Mutants of a minibinder against an Actinomycetes YdhG-like domain-containing protein

The target is a YdhG-like domain-containing protein from Actinomycetes.

Target sequence: MSEAEVTEYIDSQDEPKRSTLEAVRRIILQIEPNLEQVIMWKSAQFKFNGKIVVGLCAHKNHLSFSTPSADVLESLATDLDEYVTSKNSFQFASGQPLPKSLVSKIVKLRIAELT

Starting binder sequence: VSKEEKERLLEAAEIVLEILLEVTDDDNLIQEFYNSAMIIYENDAYYDEGRRLVIRVARMLAQ

Structure prediction before any mutation:
Amino acid sequence: MSEAEVTEYIDSQDEPKRSTLEAVRRIILQIEPNLEQVIMWKSAQFKFNGKIVVGLCAHKNHLSFSTPSADVLESLATDLDEYVTSKNSFQFASGQPLPKSLVSKIVKLRIAELT
Amino acid sequence: VSKEEKERLLEAAEIVLEILLEVTDDDNLIQEFYNSAMIIYENDAYYDEGRRLVIRVARMLAQ
């Protein structure tokens, strides 16, 4: 159980990154409270039954939201048109928490792939 | 790929990422590497591609 390690990771970030990451973490856990939180590759990962659902990473000049499923992000291309997006991740600005509706779609679609 | 080979590659990726964070401010390179590690973790089919990336970045860092 690494919830404390994820909290420490988020708390180590400067504002507005810290508050932004915490808000997105809260949204992820509102959608699926039982996700396992771990630090992997210097970033926060949220796992369901040993498989990665989504991840949060702080970079110097942006934040990123990731998922192992390119299919999930591809299916949401319209929802992601305002973000700099790659195959498995997209960027969002410090101080600009992601909308709950977007995070919910990603988490639910990824968990559906895993069940 | 064996579980041991995959674990060793992911350990190498962790070390390379730590060095990248110390030596560069190239956020997109760091994000690309992080995404590759995640994909290697989740999908054995990406092992060879991921291994090549880890080696390429390690060689770049050794210069």

All structures and effects on binding described here are computed rather than measured.

The binder mutation L17->F, in helix 1, is predicted to destabilize the complex relative to the starting design. L17 rests against target W41 and K42, whereas the mutant cannot be placed on the target with confidence. An aromatic ring may be too bulky here.

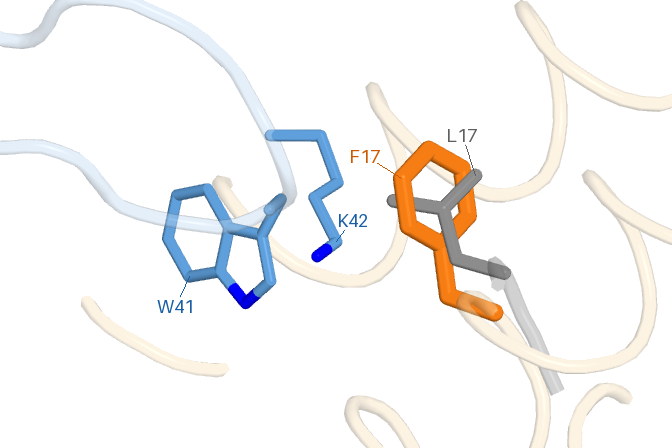
L17->F beside target W41 and K42, with the old side chain in gray, the new one in orange and target residues in blue. In every panel, a dashed line is a polar contact in that particular model; the text counts only contacts that most of the models share.

In helix 2, Y41->F is also predicted to destabilize the complex. The binder's tyrosine lies against target M40, W41 and I52 and hydrogen-bonds to K47. The mutant yields no reliable model, but phenylalanine lacks only the hydroxyl, which suggests that this group's hydrogen bonding matters.

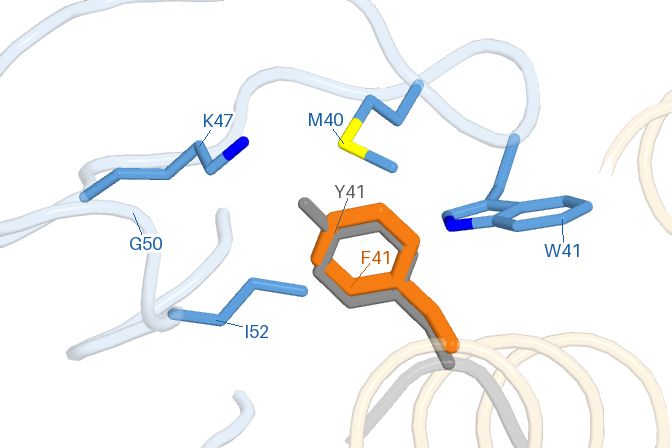
Y41->F with target M40, W41, K47, G50 and I52.

Together, E14->R and D27->Y are predicted to destabilize the complex strongly. Binder E14 only grazes target W41 and K42, while D27 sits against the target's H59 to H62 loop, hydrogen-bonding to the K60 and N61 backbone and the N61 side chain. Disrupting that network is a plausible cause, although the mutant's placement is uncertain and either mutation could contribute.

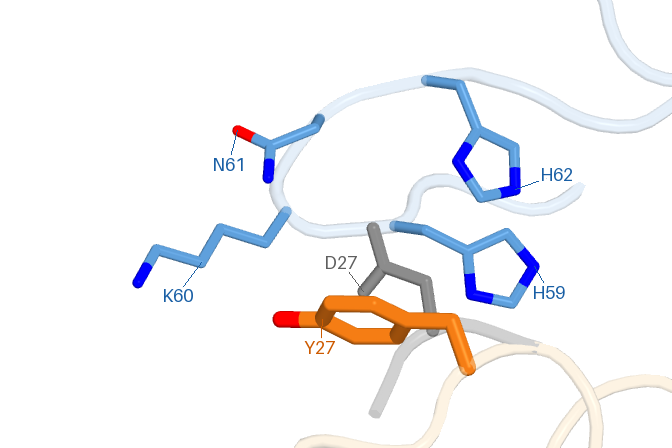
D27->Y with target H59, K60, N61 and H62.

D27->L alone is predicted to destabilize the complex greatly. No dependable bound structure emerges, but leucine has roughly the shape of aspartate without its oxygens, so the target loop probably needs a hydrogen-bonding partner here.

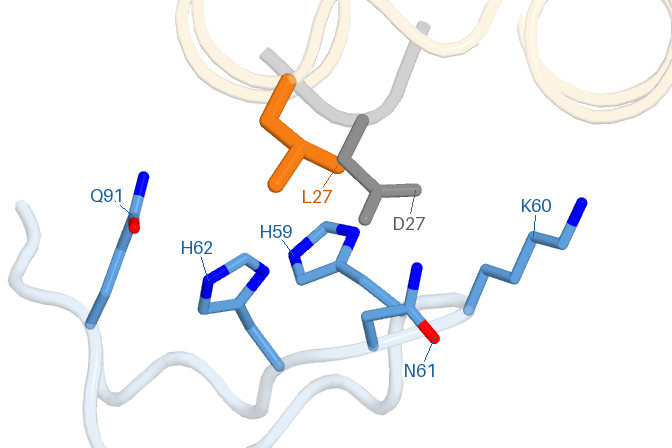
D27->L with target H59 to H62 and Q91.

The I39->L mutant is predicted to stabilize the complex and becomes the best design so far. At this helix 2 position, isoleucine touches only target N88, while leucine also reaches P68, perhaps because it branches farther from the backbone. Nearby, binder N35 gains hydrogen bonds to target S86 and N88, although those from binder N28 to target Q91 and from binder Y34 to target S66 are lost.

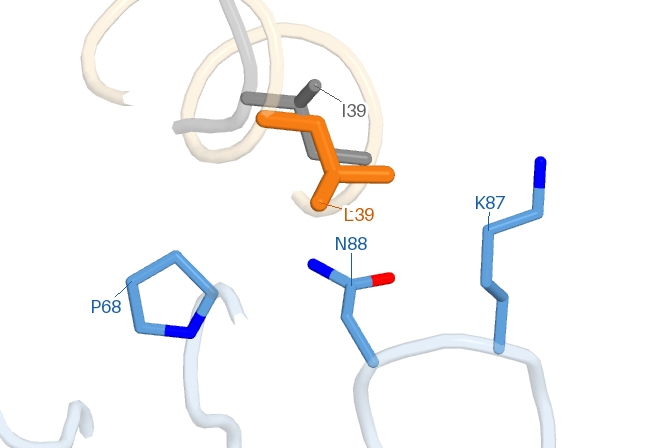
I39->L with target P68, K87 and N88.

Adding Y34->Q in helix 2 is predicted to stabilize the complex substantially. The tyrosine contacts target W41, S43, C57 and S66 and hydrogen-bonds to Q45. Glutamine trades these for a hydrogen bond to the backbone of target W41. A slimmer, flexible amide may suit this largely polar patch better than a rigid ring, despite touching less of it. The best design so far now carries Q34 and L39.

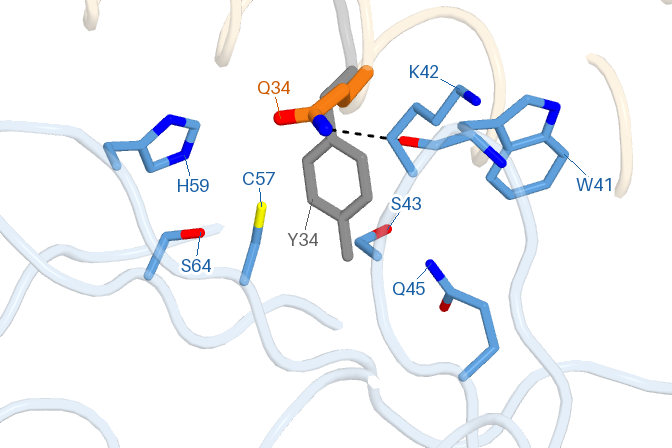
Y34->Q with target W41, K42, S43, Q45, C57, H59 and S64.

On this background, L17->W is predicted to destabilize the complex markedly. Tryptophan keeps the leucine's contact with target W41 but loses K42. Along the same helix, binder E14 loses its packing and hydrogen bond with target W41, and binder E18 parts from target K42. As with phenylalanine, bulk is the likely problem, with the ring holding helix 1 away from the target.

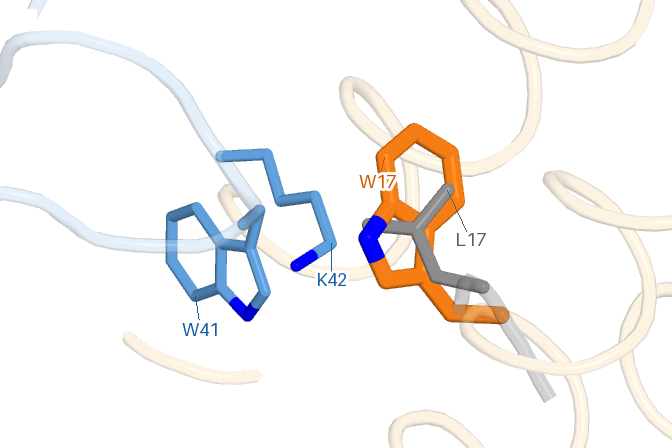
L17->W with target W41 and K42.

Y41->E is predicted to destabilize the complex. Glutamate hydrogen-bonds to target W41 but gives up the tyrosine's bond to K47 and its packing against M40, W41, K47 and I52. New contacts from binder L10 and A13 to target W41 apparently do not compensate for removing a ring from this mostly hydrophobic surface.

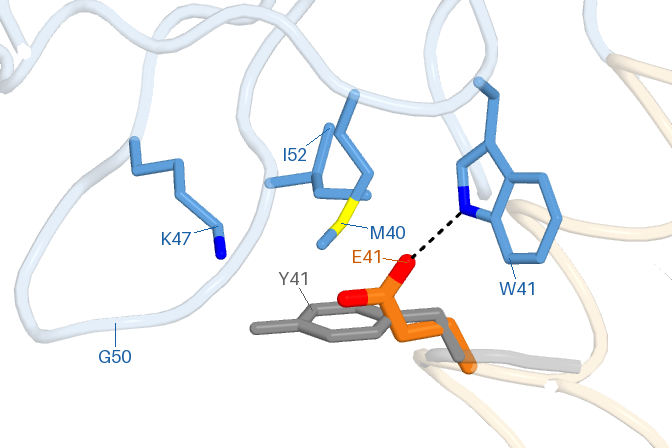
Y41->E with target M40, W41, K47, G50 and I52.

The pair L21->Q and E42->L is predicted to destabilize the complex severely. Binder residue 21 touches target K42 in either form. In helix 2, leucine preserves the glutamate's contacts with target I52 and P68, but loses the K51 contact, the hydrogen bond to the I52 backbone and the salt bridge to R110. Binder E18 and N35 also lose polar interactions. These losses could explain the result, though neither mutation is isolated.

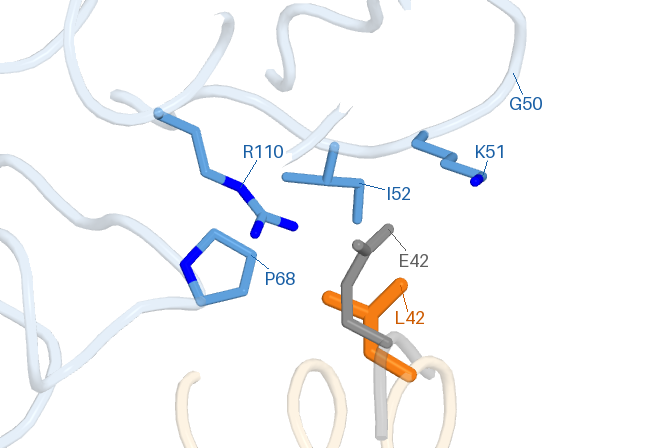
E42->L with target G50, K51, I52, P68 and R110.

Combining L17->V with E42->S is predicted to stabilize the complex, and both join Q34 and L39 in the best design so far. The smaller valine still touches target W41 and K42, and binder L10 now reaches W41 too, possibly because helix 1 settles closer. Serine retains only the contact with target P68, so the salt bridge to R110 appears dispensable. The contacts show no clear advantage for serine, and the gain cannot be assigned to either mutation alone.

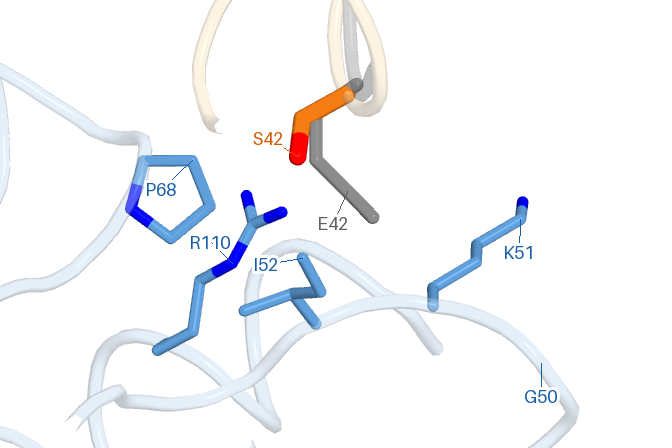
E42->S with target G50, K51, I52, P68 and R110.

A mutant carrying L39->H and Y41->V is predicted to destabilize the complex strongly. Histidine adds a hydrogen bond to target N88 but leaves P68. Valine still meets target M40 and W41, yet lacks the tyrosine's contact with I52 and its hydrogen bonds to K47 and the G50 backbone. Binder M38 and S42 also lose contact with target I52 and P68, respectively, suggesting that this end of helix 2 loosens.

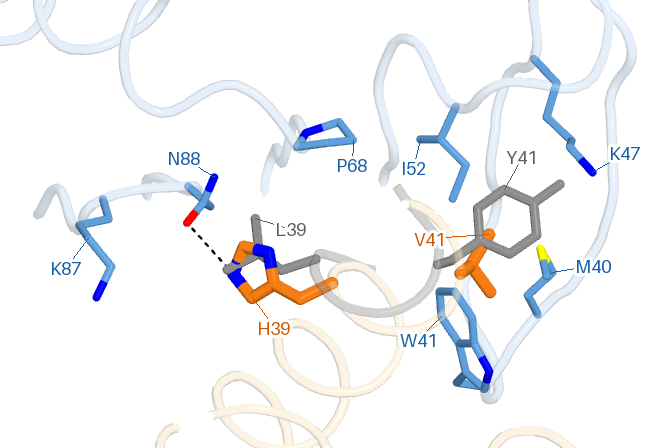
Y41->V and L39->H with target M40, W41, K47, I52, P68, K87 and N88.

In helix 1, L10->I with E14->L is predicted to destabilize the complex greatly. Binder residue 10 keeps its contact with target W41. E14, which in the best design so far touches target M40 and W41 and hydrogen-bonds to the W41 backbone, gives way to a leucine lying against W41 and K42. The missing hydrogen bond is a likely cost, although a contribution from isoleucine cannot be excluded.

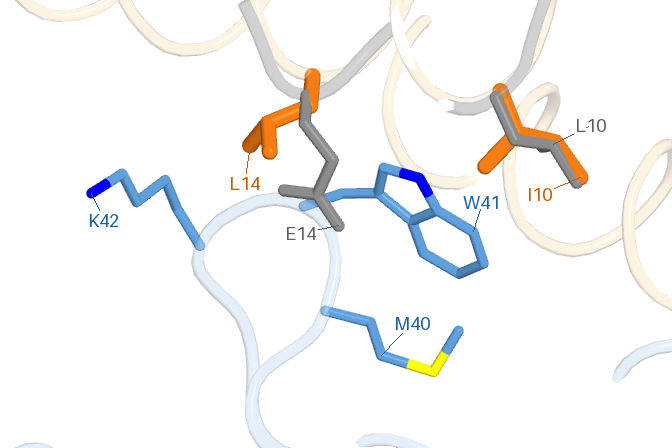
E14->L and L10->I with target M40, W41 and K42.

With V17->A and N35->D, the predicted stability of the complex is essentially unchanged, and neither mutation is retained. Alanine touches target W41 but no longer K42, while binder I30 gains a contact with target H59. Aspartate reproduces the asparagine's hydrogen bonds to target S86 and S89 and its main-chain bond to N88, consistent with serine hydroxyls pairing with either an amide or a carboxylate.

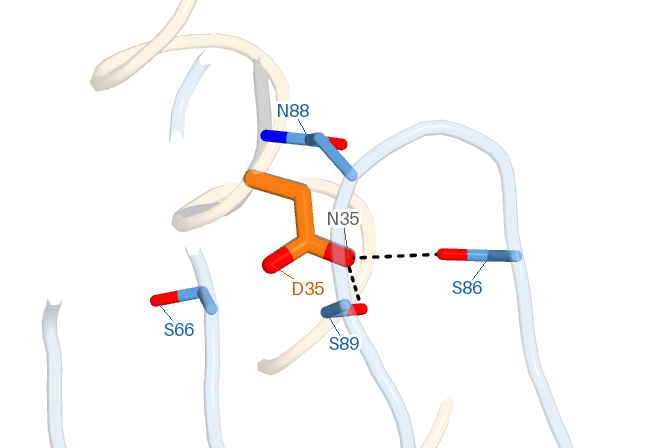
N35->D with target S66, S86, N88 and S89.

The single mutation L39->V is predicted to destabilize the complex sharply. Like the original isoleucine, valine touches target N88 but misses P68, and added packing by binder M38 and Y41 does not offset the change. Both beta-branched residues thus fare worse than leucine, supporting the idea that reaching the proline ring matters.

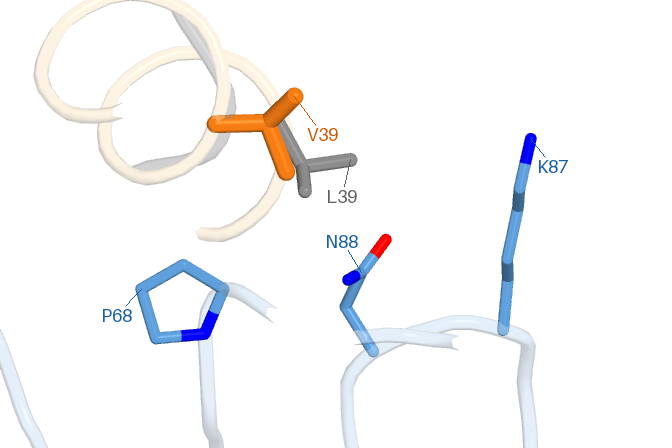
L39->V with target P68, K87 and N88.

N35->S together with M38->H is predicted to destabilize the complex. The shorter serine keeps hydrogen bonds to target N88 and S89 but loses the one to S86, along with packing against N88. Histidine maintains the methionine's contacts with target I52, S66, T67 and P68, adds W41, and hydrogen-bonds to Q45 and N88. The cost may lie in the losses at binder position 35 or in burying a polar ring at 38; the contacts do not settle which.

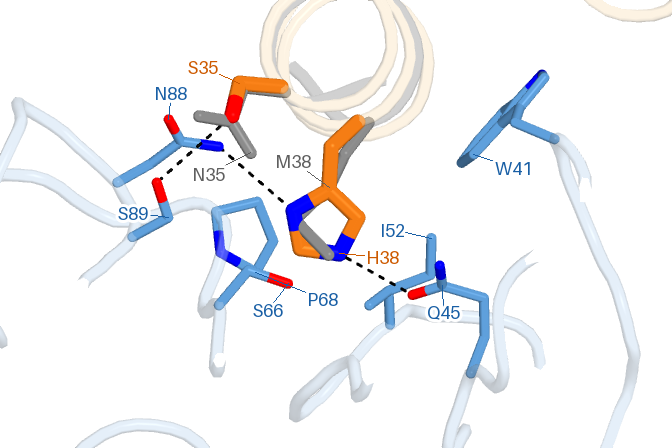
M38->H and N35->S with target W41, Q45, I52, S66, P68, N88 and S89.

When M38->I is paired with S42->L, the mutations are predicted to destabilize the complex heavily. Isoleucine touches target W41 and P68 but loses I52, S66 and T67, which the long, flexible methionine spans. Leucine, like serine, contacts only target P68. Lost reach at binder position 38 is a reasonable explanation, although both mutants containing L42 fare badly, so it may share the blame.

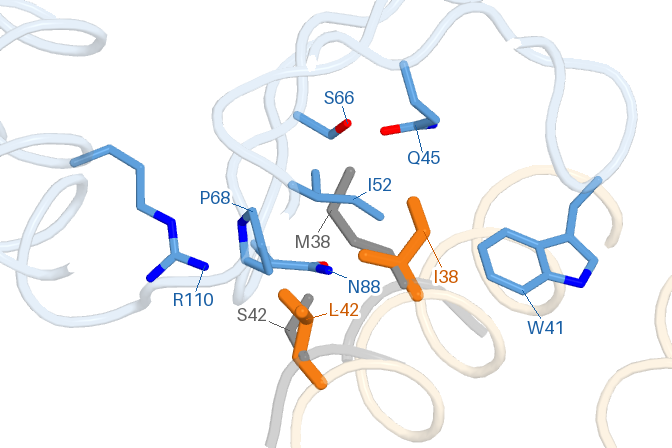
M38->I and S42->L with target W41, Q45, I52, S66, P68, N88 and R110.

D27->H is predicted to leave the stability of the complex about the same and is not carried forward. Histidine loses the aspartate's interactions with target N61 and H62, but keeps the hydrogen bond to the K60 backbone and adds one to H59. Set beside the leucine and tyrosine mutants, this suggests that compact hydrogen bonding to the loop matters more than negative charge.

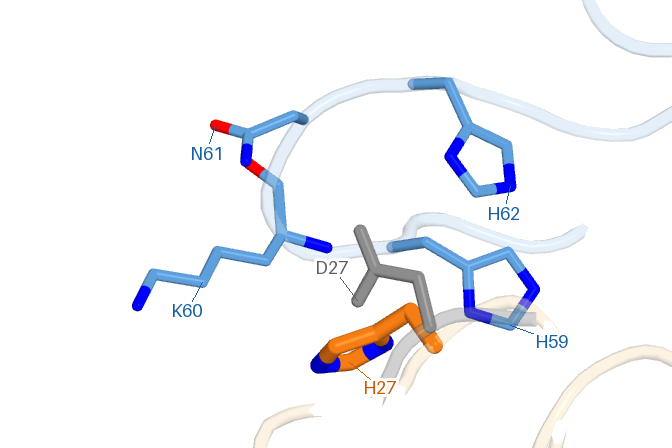
D27->H with target H59, K60, N61 and H62.

The combination of Q31->E and Q34->K is predicted to neither stabilize nor destabilize the complex appreciably, so both glutamines stay. Glutamate holds the hydrogen bonds to target H62 and Q91 while losing that to S89 and the packing against H59 and S64. Lysine exchanges the bond to the target's W41 backbone for bonds to the K42 backbone and S43. Both substitutions may be tolerated, or their effects may cancel.

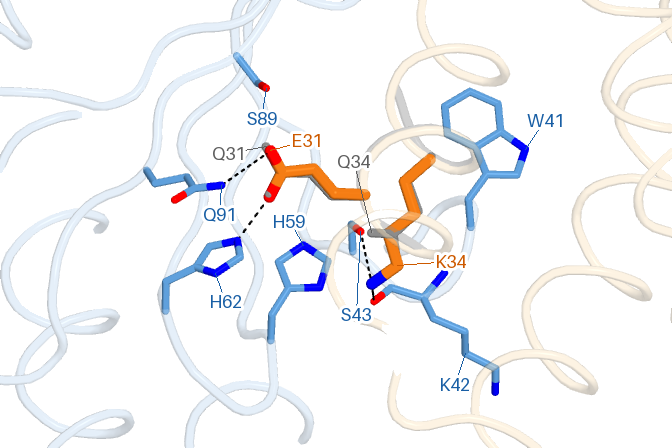
Q31->E and Q34->K with target W41, K42, S43, H59, H62, S89 and Q91.

For E18->F in helix 1, little change in stability is predicted, and the glutamate is kept. Both side chains lie against target K42, suggesting that this contact does not depend on an opposing charge.

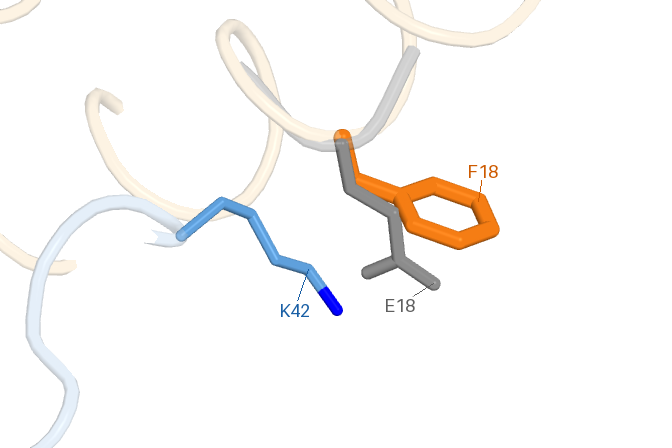
E18->F with target K42.

The best design overall carries L17->V, Y34->Q, I39->L and E42->S, which together are predicted to stabilize the complex greatly relative to the start.

Final binder sequence: VSKEEKERLLEAAEIVVEILLEVTDDDNLIQEFQNSAMLIYSNDAYYDEGRRLVIRVARMLAQ

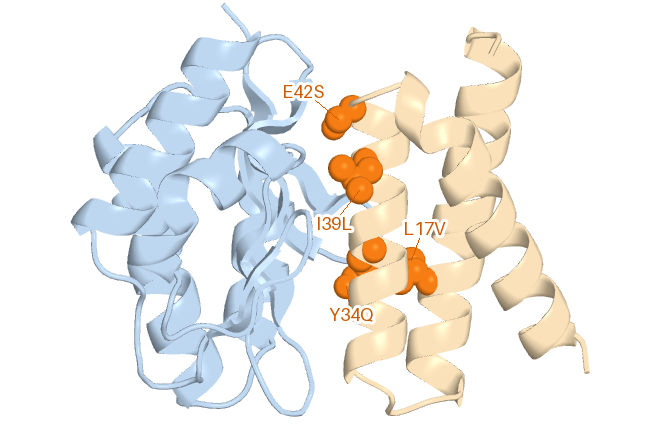
The whole final complex, with the target in pale blue, the binder in pale orange and side chains that differ from the start as orange spheres.

The predictions favor a binder whose helix 2 carries most of the interface, beginning with polar side chains. Binder position 27 suits aspartate or histidine bonded to the target's H59 to H62 loop. Binder Q31 engages target H62, S89 and Q91, and asparagine or aspartate at 35 pairs with target S86 and S89. At 34, a flexible polar residue that reaches the target backbone, such as glutamine, is much preferred to tyrosine. Farther along, the models favor M38 spanning target I52 and S66 to P68, L39 reaching target P68, and Y41 offering its ring to target M40, W41 and I52 and its hydroxyl to K47. Serine suffices at binder position 42, at least alongside V17.

On helix 1, which faces target W41 and K42, the predictions favor a hydrogen-bonding glutamate at 14 and a small aliphatic residue at 17, while 18 accepts either glutamate or phenylalanine. They argue against aromatic bulk at 17, leucine at 27, beta-branched residues at 39 and replacing Y41. Leucine at 14 or 42 and isoleucine or histidine at 38 also look unfavorable, though that evidence comes only from paired mutations.